# Reshaping a helical minibinder against YvdT

The target is YvdT, a putative helix-turn-helix transcriptional regulator from Pseudomonadota.

Target sequence: MGRQKSGQNDGPGAAAADTADAPSRARLVPTQRRSRERFERILACASEVMIEKGCDAFRMSDIVERTGISFGSLYQYFPDKAAVIGTLAERYNEAGHVCVRRDLATMKTLDDLHATLARITDSYYRMFVDEPLMRDIWRATQADRALQALDRADGEFLAGLFADALGEVAPDTPHAQRSAFAELMMIQIAAAVRHAITLPPKAAQQILAMFKRALPRDLSVLGA

Starting binder: SEYAIEFIENQIERLRELKKEFEEIVEKLENGGGSEEAKEKYEFLIELAEFFIESFEELKEELE

The predicted pose of the binder on its target:
Amino acid sequence: MGRQKSGQNDGPGAAAADTADAPSRARLVPTQRRSRERFERILACASEVMIEKGCDAFRMSDIVERTGISFGSLYQYFPDKAAVIGTLAERYNEAGHVCVRRDLATMKTLDDLHATLARITDSYYRMFVDEPLMRDIWRATQADRALQALDRADGEFLAGLFADALGEVAPDTPHAQRSAFAELMMIQIAAAVRHAITLPPKAAQQILAMFKRALPRDLSVLGA
Amino acid sequence: SEYAIEFIENQIERLRELKKEFEEIVEKLENGGGSEEAKEKYEFLIELAEFFIESFEELKEELE
């Protein structure tokens, strides 16, 4: 098995004749499975290239050169560079969802509100620090109108998660108030962190500490 | 510090722009017959934006 590319040429899947006694060799690589594996190879290659030379210098031809996948096949998965960037952005967004859910789970009562908001802020900042490509991907999404819509939808999804968590700890607040509060908090946290990552690390920590002081400590801001 | 003041001014400017967008949405909902729930949400967003602007202005005064 020295060649990973040769071998399993996936014939048509459905051979009913083998059901008599022998177990079916339905180990056919489904077109869907082979398509998924190729999709992942393309993304992994794109990520490596973008880390090495930056998102701006990345070209679709880099993928062809490194993987040997034809241009025709590549364009069946990704019509352009923006599609690759958008897919990577979605993956970072999904990682952020995991982090936000984890941080929201620490909010047991309304008294935990400020600490929870501060924790979400720190988690989001840490993601940018720990993921060298994430900053470049976010910047690229801001330069493209279709990708801006993706970022906006992610913010709305995160606001929904927070609004649901608020509903559990403050069930007497109207839905409109919880939704508005959650939406603005997620917008402001994202804006603060995205500003902080443009600064030297010491200055970034300073402004995030100050930003946390501006965060609300309870929902009384809605009654004022 | 210089970084802190610049950050605060940037956040206030962003919040003023957001507040203006929210005010335009409320106006459209009033004129276009949008839902009362949607109007209430954006009215709260305006109040929250004002709260944040005030909080940042207070922090700026501490630095000055």
């Amino acid at each position: 098995m020295g060649r990973q590319k040769s071998g399993q040429n996936d014939g048509p899947g459905a051979a009913a004749a083998d059901t008599a006694d022998a177990p079916s060799r339905a180990r056919l690589v489904p077109t869907q499975r082979r398509s998924r594996e190729r999709f992942e190879r393309i993304l992994a290659c794109a990520s490596e290239v973008m880390i090495e030379k930056g998102c701006d210098a990345f070209r679709m031809s880099d993928i062809v050169e490194r993987t040997g996948i034809s241009f025709g096949s590549l364009y069946q998965y990704f019509p352009d560079k923006a599609a690759v960037i958008g897919t990577l952005a979605e993956r970072y967004n999904e990682a952020g969802h995991v982090c936000v859910r984890r941080d929201l789970a620490t909010m047991k009562t309304l008294d935990d509100l400020h600490a929870t908001l501060a924790r979400i802020t720190d988690s989001y900042y840490r993601m940018f620090v720990d993921e060298p490509l994430m900053r470049d991907i976010w910047r690229a999404t801001q330069a493209d109108r279709a990708l801006q819509a993706l970022d906006r939808a992610d913010g709305e999804f995160l606001a929904g998660l927070f609004a649901d968590a608020l509903g559990e700890v403050a069930p007497d607040t109207p839905h409109a108030q919880r939704s508005a509060f959650a939406e603005l908090m997620m917008i402001q946290i994202a804006a603060a962190v995205r500003h902080a990552i443009t600064l030297p690390p010491k200055a970034a920590q300073q402004i995030l500490a100050m930003f946390k002081r501006a965060l609300p400590r309870d929902l009384s801001v809605l009654g004022a | 510090s210089e970084y802190a003041i610049e950050f605060i001014e940037n956040q206030i400017e962003r919040l003023r722009e957001l507040k203006k967008e929210f005010e335009e949405i409320v106006e459209k909902l009033e004129n276009g017959g949008g839902s009362e729930e949607a109007k209430e949400k954006y009215e709260f967003l305006i109040e929250l934006a004002e709260f944040f602007i005030e909080s940042f202005e207070e922090l700026k005064e501490e630095l000055e």

The 64-residue binder lays two helices against the target's C-terminal region. On the first, Phe7 sits among the target's Ala192, His195, Ile207 and Phe211. The second runs from a hydrogen bond between Glu37 and target His175, through a largely hydrophobic middle, to a salt bridge between Glu62 and target Arg213.

Every structure and outcome here is computed, not measured in an assay. Each mutant is compared with the parent sequence, meaning the best design so far. Below, residues numbered up to 64 belong to the binder, and higher numbers to the target.

## 1. F7R+F44I+L45I+F52P

Phe7 occupies its pocket, Phe44 touches Gln177, Leu45 touches Ala180, and Phe52 lies against Leu184, Met185, Gln188, Leu215 and Pro216. As a result of these mutations, much of the predicted affinity is lost. No reliable bound arrangement emerges. A charge in a mostly nonpolar pocket and a proline within a helix are both plausible causes.

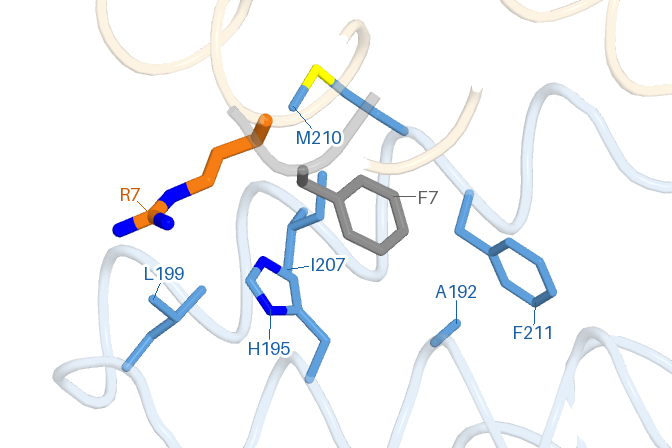
F7R near Ala192, His195, Ile207 and Phe211, with the old side chain gray, the new one orange and target residues blue. In every panel, a dashed line is a polar contact in that particular model; only those that persist from model to model count as bonds in the text.

## 2. F7L+F44L+E47Q

Phe7 and Phe44 give up their rings, while Glu47 has no steady partner to lose. Against the parent sequence, this mutant is predicted to bind far more weakly. Its placement is uncertain, so contacts offer no explanation.

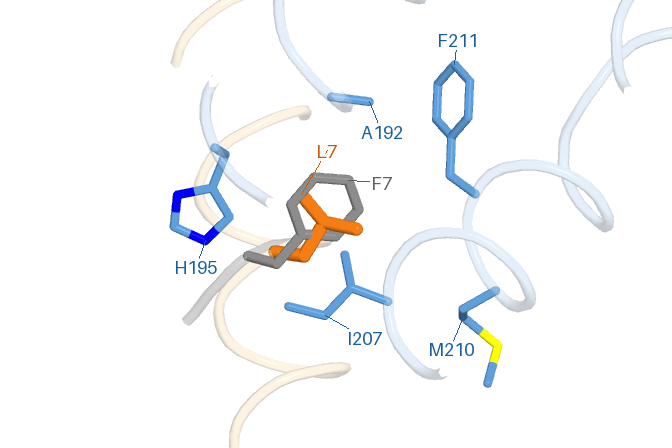
F7L beside Ala192, His195, Ile207 and Phe211.

## 3. F7A+L18K+E37I

Alongside the Phe7 change, these replace Leu18, which grazes Leu184, Ile187 and Gln188, and Glu37, the partner of His175. With the parent sequence as the baseline, predicted affinity stays about level.

Ala7 reaches only Ile207, Lys18 meets Ile187, and Ile37 has no steady contact. The salt bridge from Lys41 to Glu183 disappears, but Asn10 and Gln11 gain hydrogen bonds to the backbone of Ala191 and Gln188, respectively. These may compensate for the missing ring. The parent sequence stays.

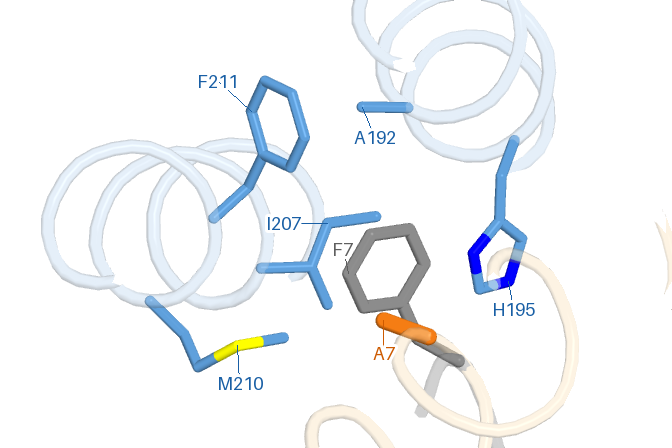
F7A with Ala192, His195, Ile207 and Phe211.

## 4. Y3V+I8L+E40S+K41F

Tyr3 rests on Leu199, Pro200 and Ala203, Ile8 on Met210, and Glu40 on Ala176. Lys41 touches Ala180 and pairs with Glu183. This mutant is modelled to hold the target much more loosely, with no dependable pose. Shrinking Tyr3 and removing the salt bridge could weaken widely separated parts of the interface at once.

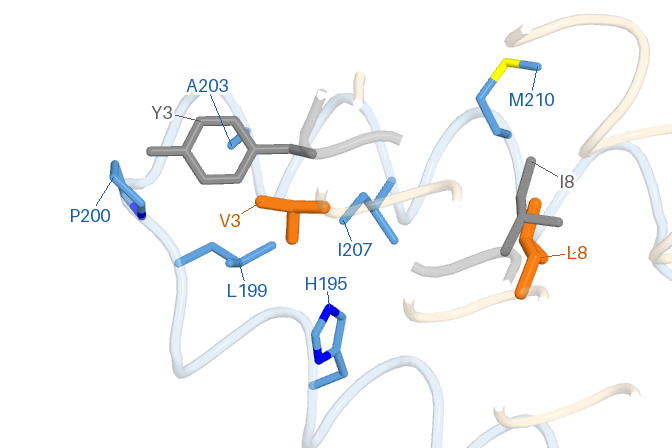
Y3V and I8L near Leu199, Pro200, Ala203 and Met210.

## 5. L48N+S55T+L59M

Leu48 nestles among Ala180, Phe181, Leu184, Val221 and Leu222. Ser55 touches Ala214, and Leu59 spans Met210, Arg213 and Ala214. Here the mutations sharply lower predicted binding. The binder finds no convincing position, perhaps because asparagine's amide would be buried among nonpolar groups.

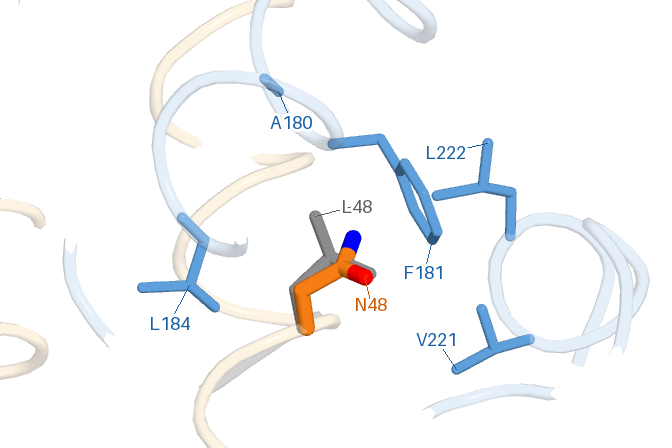
L48N laid onto the earlier design's pose, among Phe181, Leu184, Val221 and Leu222.

## 6. S1T+F7W+I8V

Ser1 brushes Gln206, Phe7 sits in its pocket, and Ile8 leans on Met210. With these changes, a great deal of predicted affinity is lost.

Thr1 still brushes Gln206 and Trp7 keeps the pocket contacts, but Val8 scarcely reaches Met210. Tyr3 leaves Pro200 and Asn10 leaves His195, while Arg14 trades Ala191 for a hydrogen bond to Gln188. A larger ring beside a shorter neighbor may unseat the first helix.

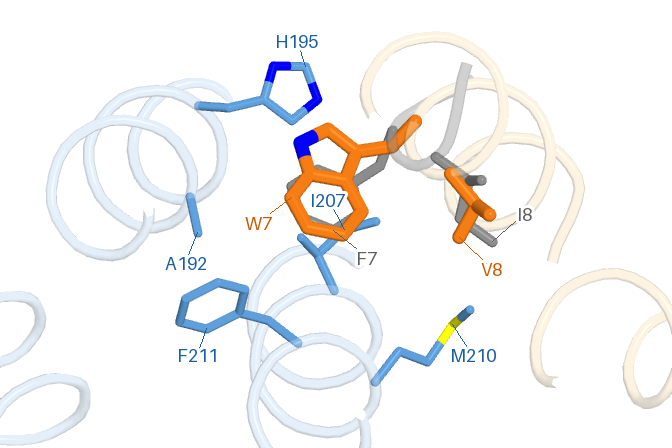
F7W and I8V against His195, Ile207, Met210 and Phe211.

## 7. L45W+A49E+F52P

Leu45 contacts Ala180, Ala49 skims Leu184, and Phe52 covers the stretch from Leu184 across to Pro216. Set against the parent sequence, the mutant is expected to bind more weakly.

Trp45 adds Leu184, and Glu49 remains marginal. Pro52 keeps Leu184 and Gln188 but loses Met185, Leu215 and Pro216. Proline probably costs both packing surface and helix stability, since it cannot donate a backbone hydrogen bond.

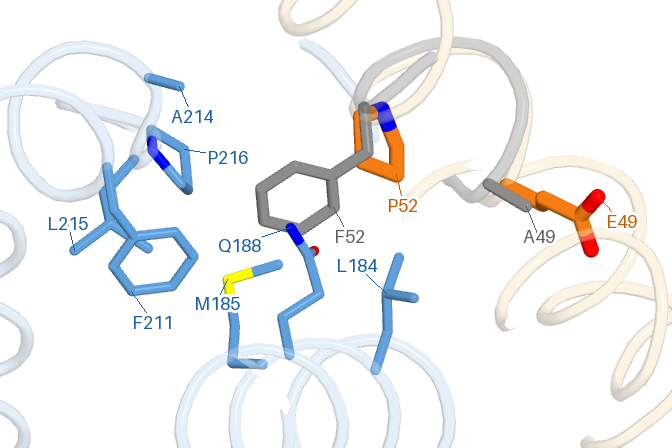
F52P and A49E near Leu184, Met185, Gln188, Leu215 and Pro216.

## 8. L18I+E40K+S55K+L59F

Leu18 lies at the fringe near Ile187, Glu40 touches Ala176, and Ser55 and Leu59 share Ala214, with Leu59 also meeting Met210 and Arg213. Relative to the parent sequence, these mutations raise predicted affinity, and all are carried forward.

Ile18 and Lys40 make only glancing contact, while Lys55 and Phe59 keep their predecessors' partners. Ala4 loosens from Met210, but Phe44 gains Ala176, and Leu45 gains Glu183 and Leu184. The larger side chains at 55 and 59 may cover their patch more fully, although no single mutation can be credited.

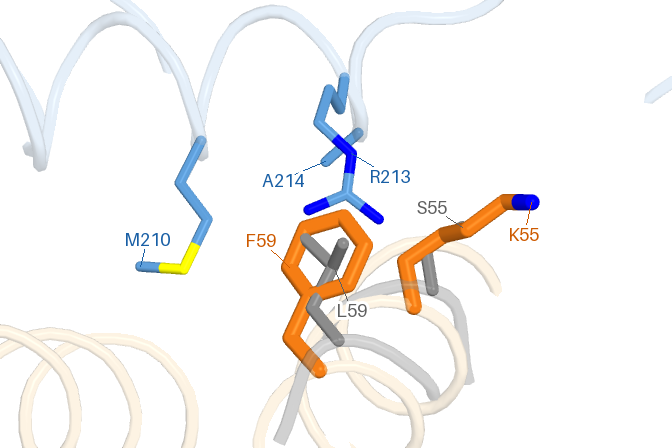
L59F and S55K over Met210, Arg213 and Ala214.

## 9. K41H+F44A+E47I

In the new parent sequence, Lys41 touches Ala180, hydrogen-bonds to Ser179 and pairs with Glu183. Phe44 contacts Ala176, Gln177 and Leu222, while Glu47 just reaches Val221 and Leu222. The mutant is predicted to bind the target more tightly and becomes the parent sequence.

His41 hydrogen-bonds to both Ser179 and Glu183. Ala44 retains only Gln177, and Ile47 settles onto Val221 and Leu222 as Leu48 releases Val221. Replacing a carboxylate with hydrocarbon likely suits this nonpolar patch, and the smaller residue at 44 may make room.

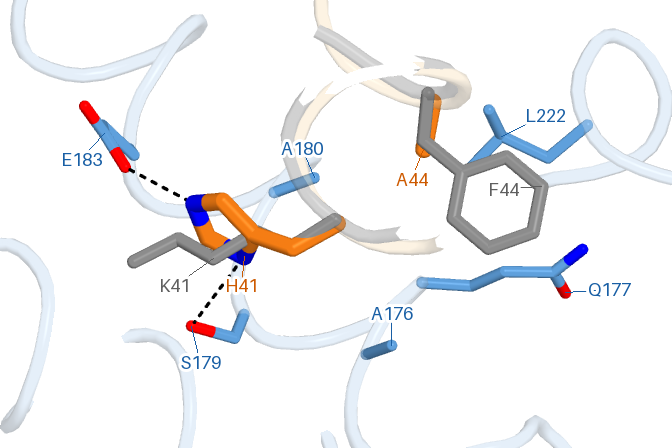
K41H and F44A near Gln177, Ser179, Glu183 and Leu222.

## 10. R14M+F22I+F56L

Arg14 lightly touches Ile187 and Ala191, Phe22 grazes Leu184, and Phe56 rests on Phe211. Here the mutations lower predicted binding.

Met14 sits more firmly on Ile187 and Ala191, but neither Ile22 nor Leu56 holds a steady contact. His41 also loses its bond to Ser179, Ile47 leaves Leu222, and Leu48 shifts from Leu184 to Ala180. Leucine may be too short to replace the aromatic contact with Phe211.

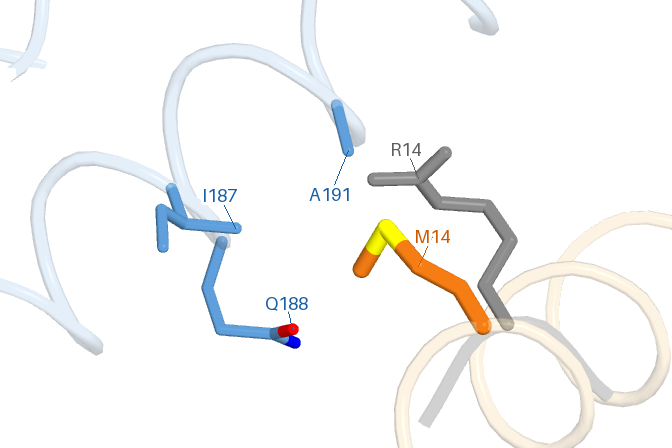
R14M beside Ile187, Gln188 and Ala191.

## 11. A4Y+N10Y+Q11Y+L45I

Ala4 skims Ile207 and Met210, Asn10 touches His195, and Gln11 lies loosely near Gln188 and Ala192. Leu45 contacts Ala180, Glu183 and Leu184. As a result of the mutations, predicted affinity falls steeply.

Tyr4 meets Gln206, Ile207 and Met210, Tyr10 keeps His195, and Tyr11 hydrogen-bonds to Gln188 and reaches Phe211. On the second helix, however, Ile45 retains only Ala180, and the hydrogen bonds from Glu37 to Ala176 and from His41 to Ser179 vanish. Added bulk on one helix may pry the other loose, so new contacts need not mean a better fit.

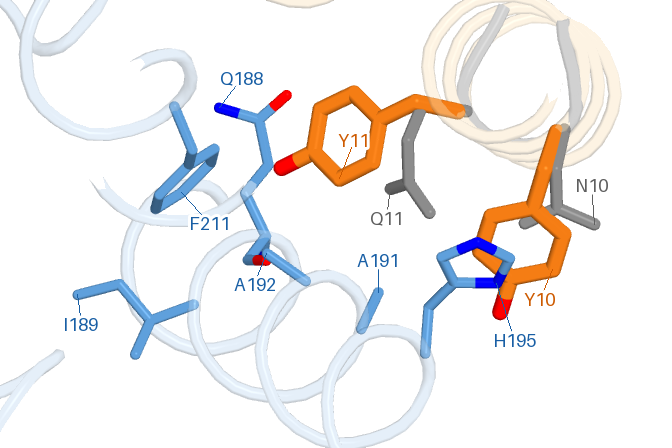
Q11Y and N10Y near Gln188, Ala192, His195 and Phe211.

## 12. L48E+F51L+F56L

Leu48 contacts Phe181, Leu184 and Leu222, Phe51 covers Pro216 and Val221, and Phe56 meets Phe211. Compared with the parent sequence, the mutant is computed to bind far more weakly. No trustworthy pose remains. Burying glutamate is probably costly, and the lost rings may add to the damage.

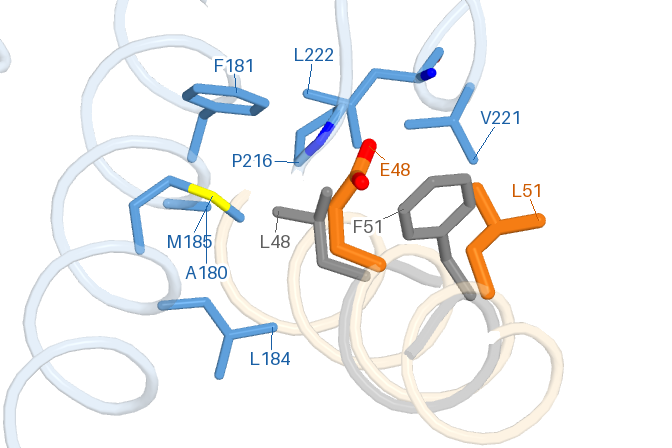
L48E and F51L laid onto the earlier design's pose, near Phe181, Leu184, Pro216 and Val221.

## 13. F7I+I8V+E62K

Phe7 now shares Met210 with Ile8, in addition to its original pocket, and Glu62 pairs with Arg213. Taking the parent sequence as the baseline, the mutations greatly lower predicted affinity. The binding geometry is unresolved. Lysine would be expected to repel Arg213, and the smaller residues may loosen the first helix.

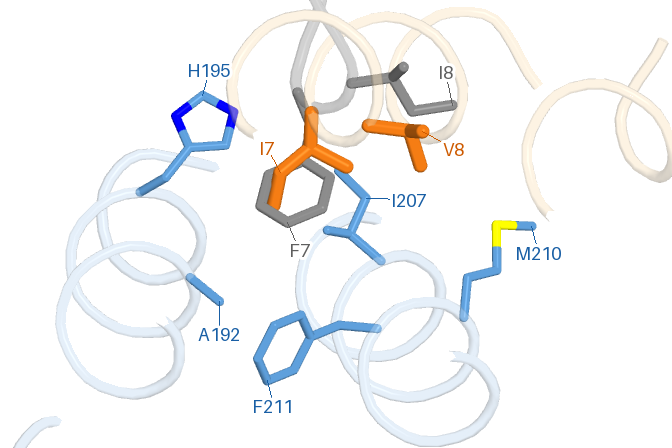
F7I and I8V near His195, Ile207, Met210 and Phe211.

## 14. L15R+H41Y+I47M

Leu15 touches Gln188, His41 bonds to Ser179 and Glu183, and Ile47 covers Val221 and Leu222. This mutant is predicted to bind the target more loosely.

Arg15 adds a hydrogen bond to Gln188. Tyr41 lies against Ala176, Ser179 and Ala180 without histidine's hydrogen bonds, and Met47 cedes Val221 to Leu48. The polar contacts lost at 41 may outweigh the one gained at 15.

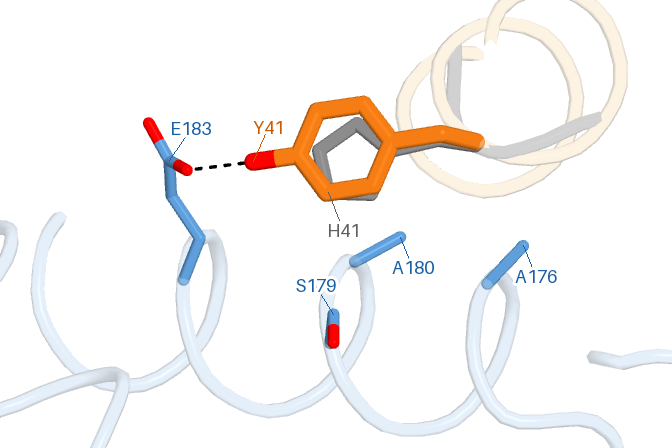
H41Y beside Ala176, Ser179, Ala180 and Glu183.

## 15. Y3K+F7E+K40R+L48Y

Tyr3 lies on Leu199, Pro200 and Ala203, Phe7 and Leu48 occupy their pockets, and Lys40 brushes Ala176. Here predicted binding drops heavily, and the binder cannot be placed with confidence. Charges at 3 and 7 probably mismatch their nonpolar surroundings, while tyrosine may be too large or polar at 48.

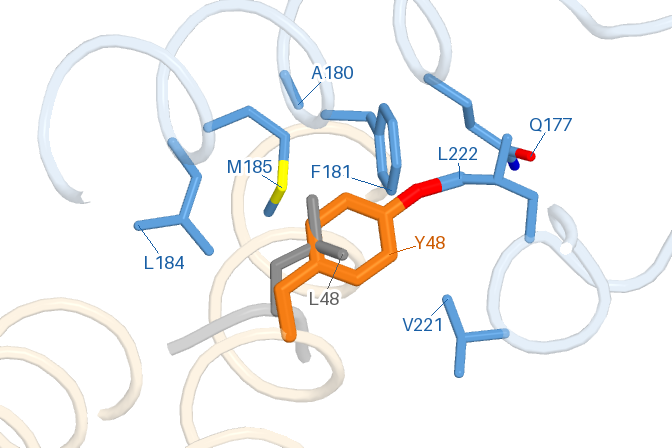
L48Y among Phe181, Leu184, Val221 and Leu222.

## The resulting design

The best design is mutant 9, which carries L18I+E40K+K41H+F44A+E47I+S55K+L59F. It is predicted to bind more tightly than the starting design, with a confidently modelled interface.

Final binder: SEYAIEFIENQIERLREIKKEFEEIVEKLENGGGSEEAKKHYEALIILAEFFIEKFEEFKEELE

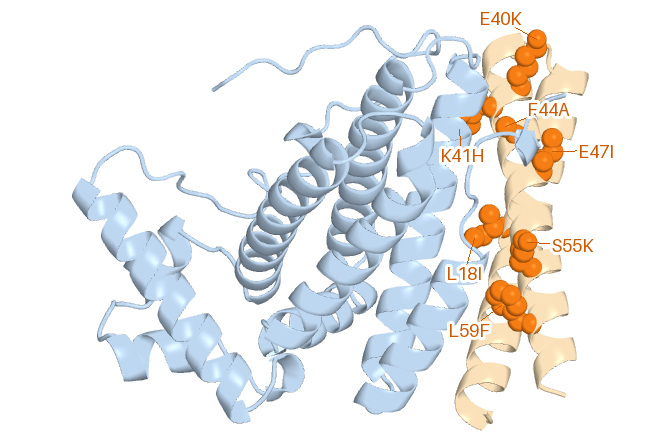
The whole final complex, with the target pale blue, the binder pale orange and side chains that differ from the start as orange spheres.

## What this target wants

Because mutations came in groups, preferences at single positions remain inferences. The predictions favor a hydrophobic face on the second helix: leucines at 45 and 48 against Leu184, isoleucine at 47 on Val221 and Leu222, and phenylalanines at 51, 52, 56 and 59 along the surface formed by Met185 and Met210 through Val221. Position 44 can be small, and 55 accepts lysine.

Polar contacts flank this face, with histidine at 41 bonding to Ser179 and Glu183, and glutamate at 62 pairing with Arg213. On the first helix, the predictions favor keeping Tyr3 near Leu199, Phe7 against Ile207 and Phe211, and Ile8 on Met210, although alanine at 7 is tolerated in one combination.

They disfavor charge at 7, polar or oversized side chains at 48, proline at 52, leucine at 56, a positive charge facing Arg213, and crowding the first helix with large rings.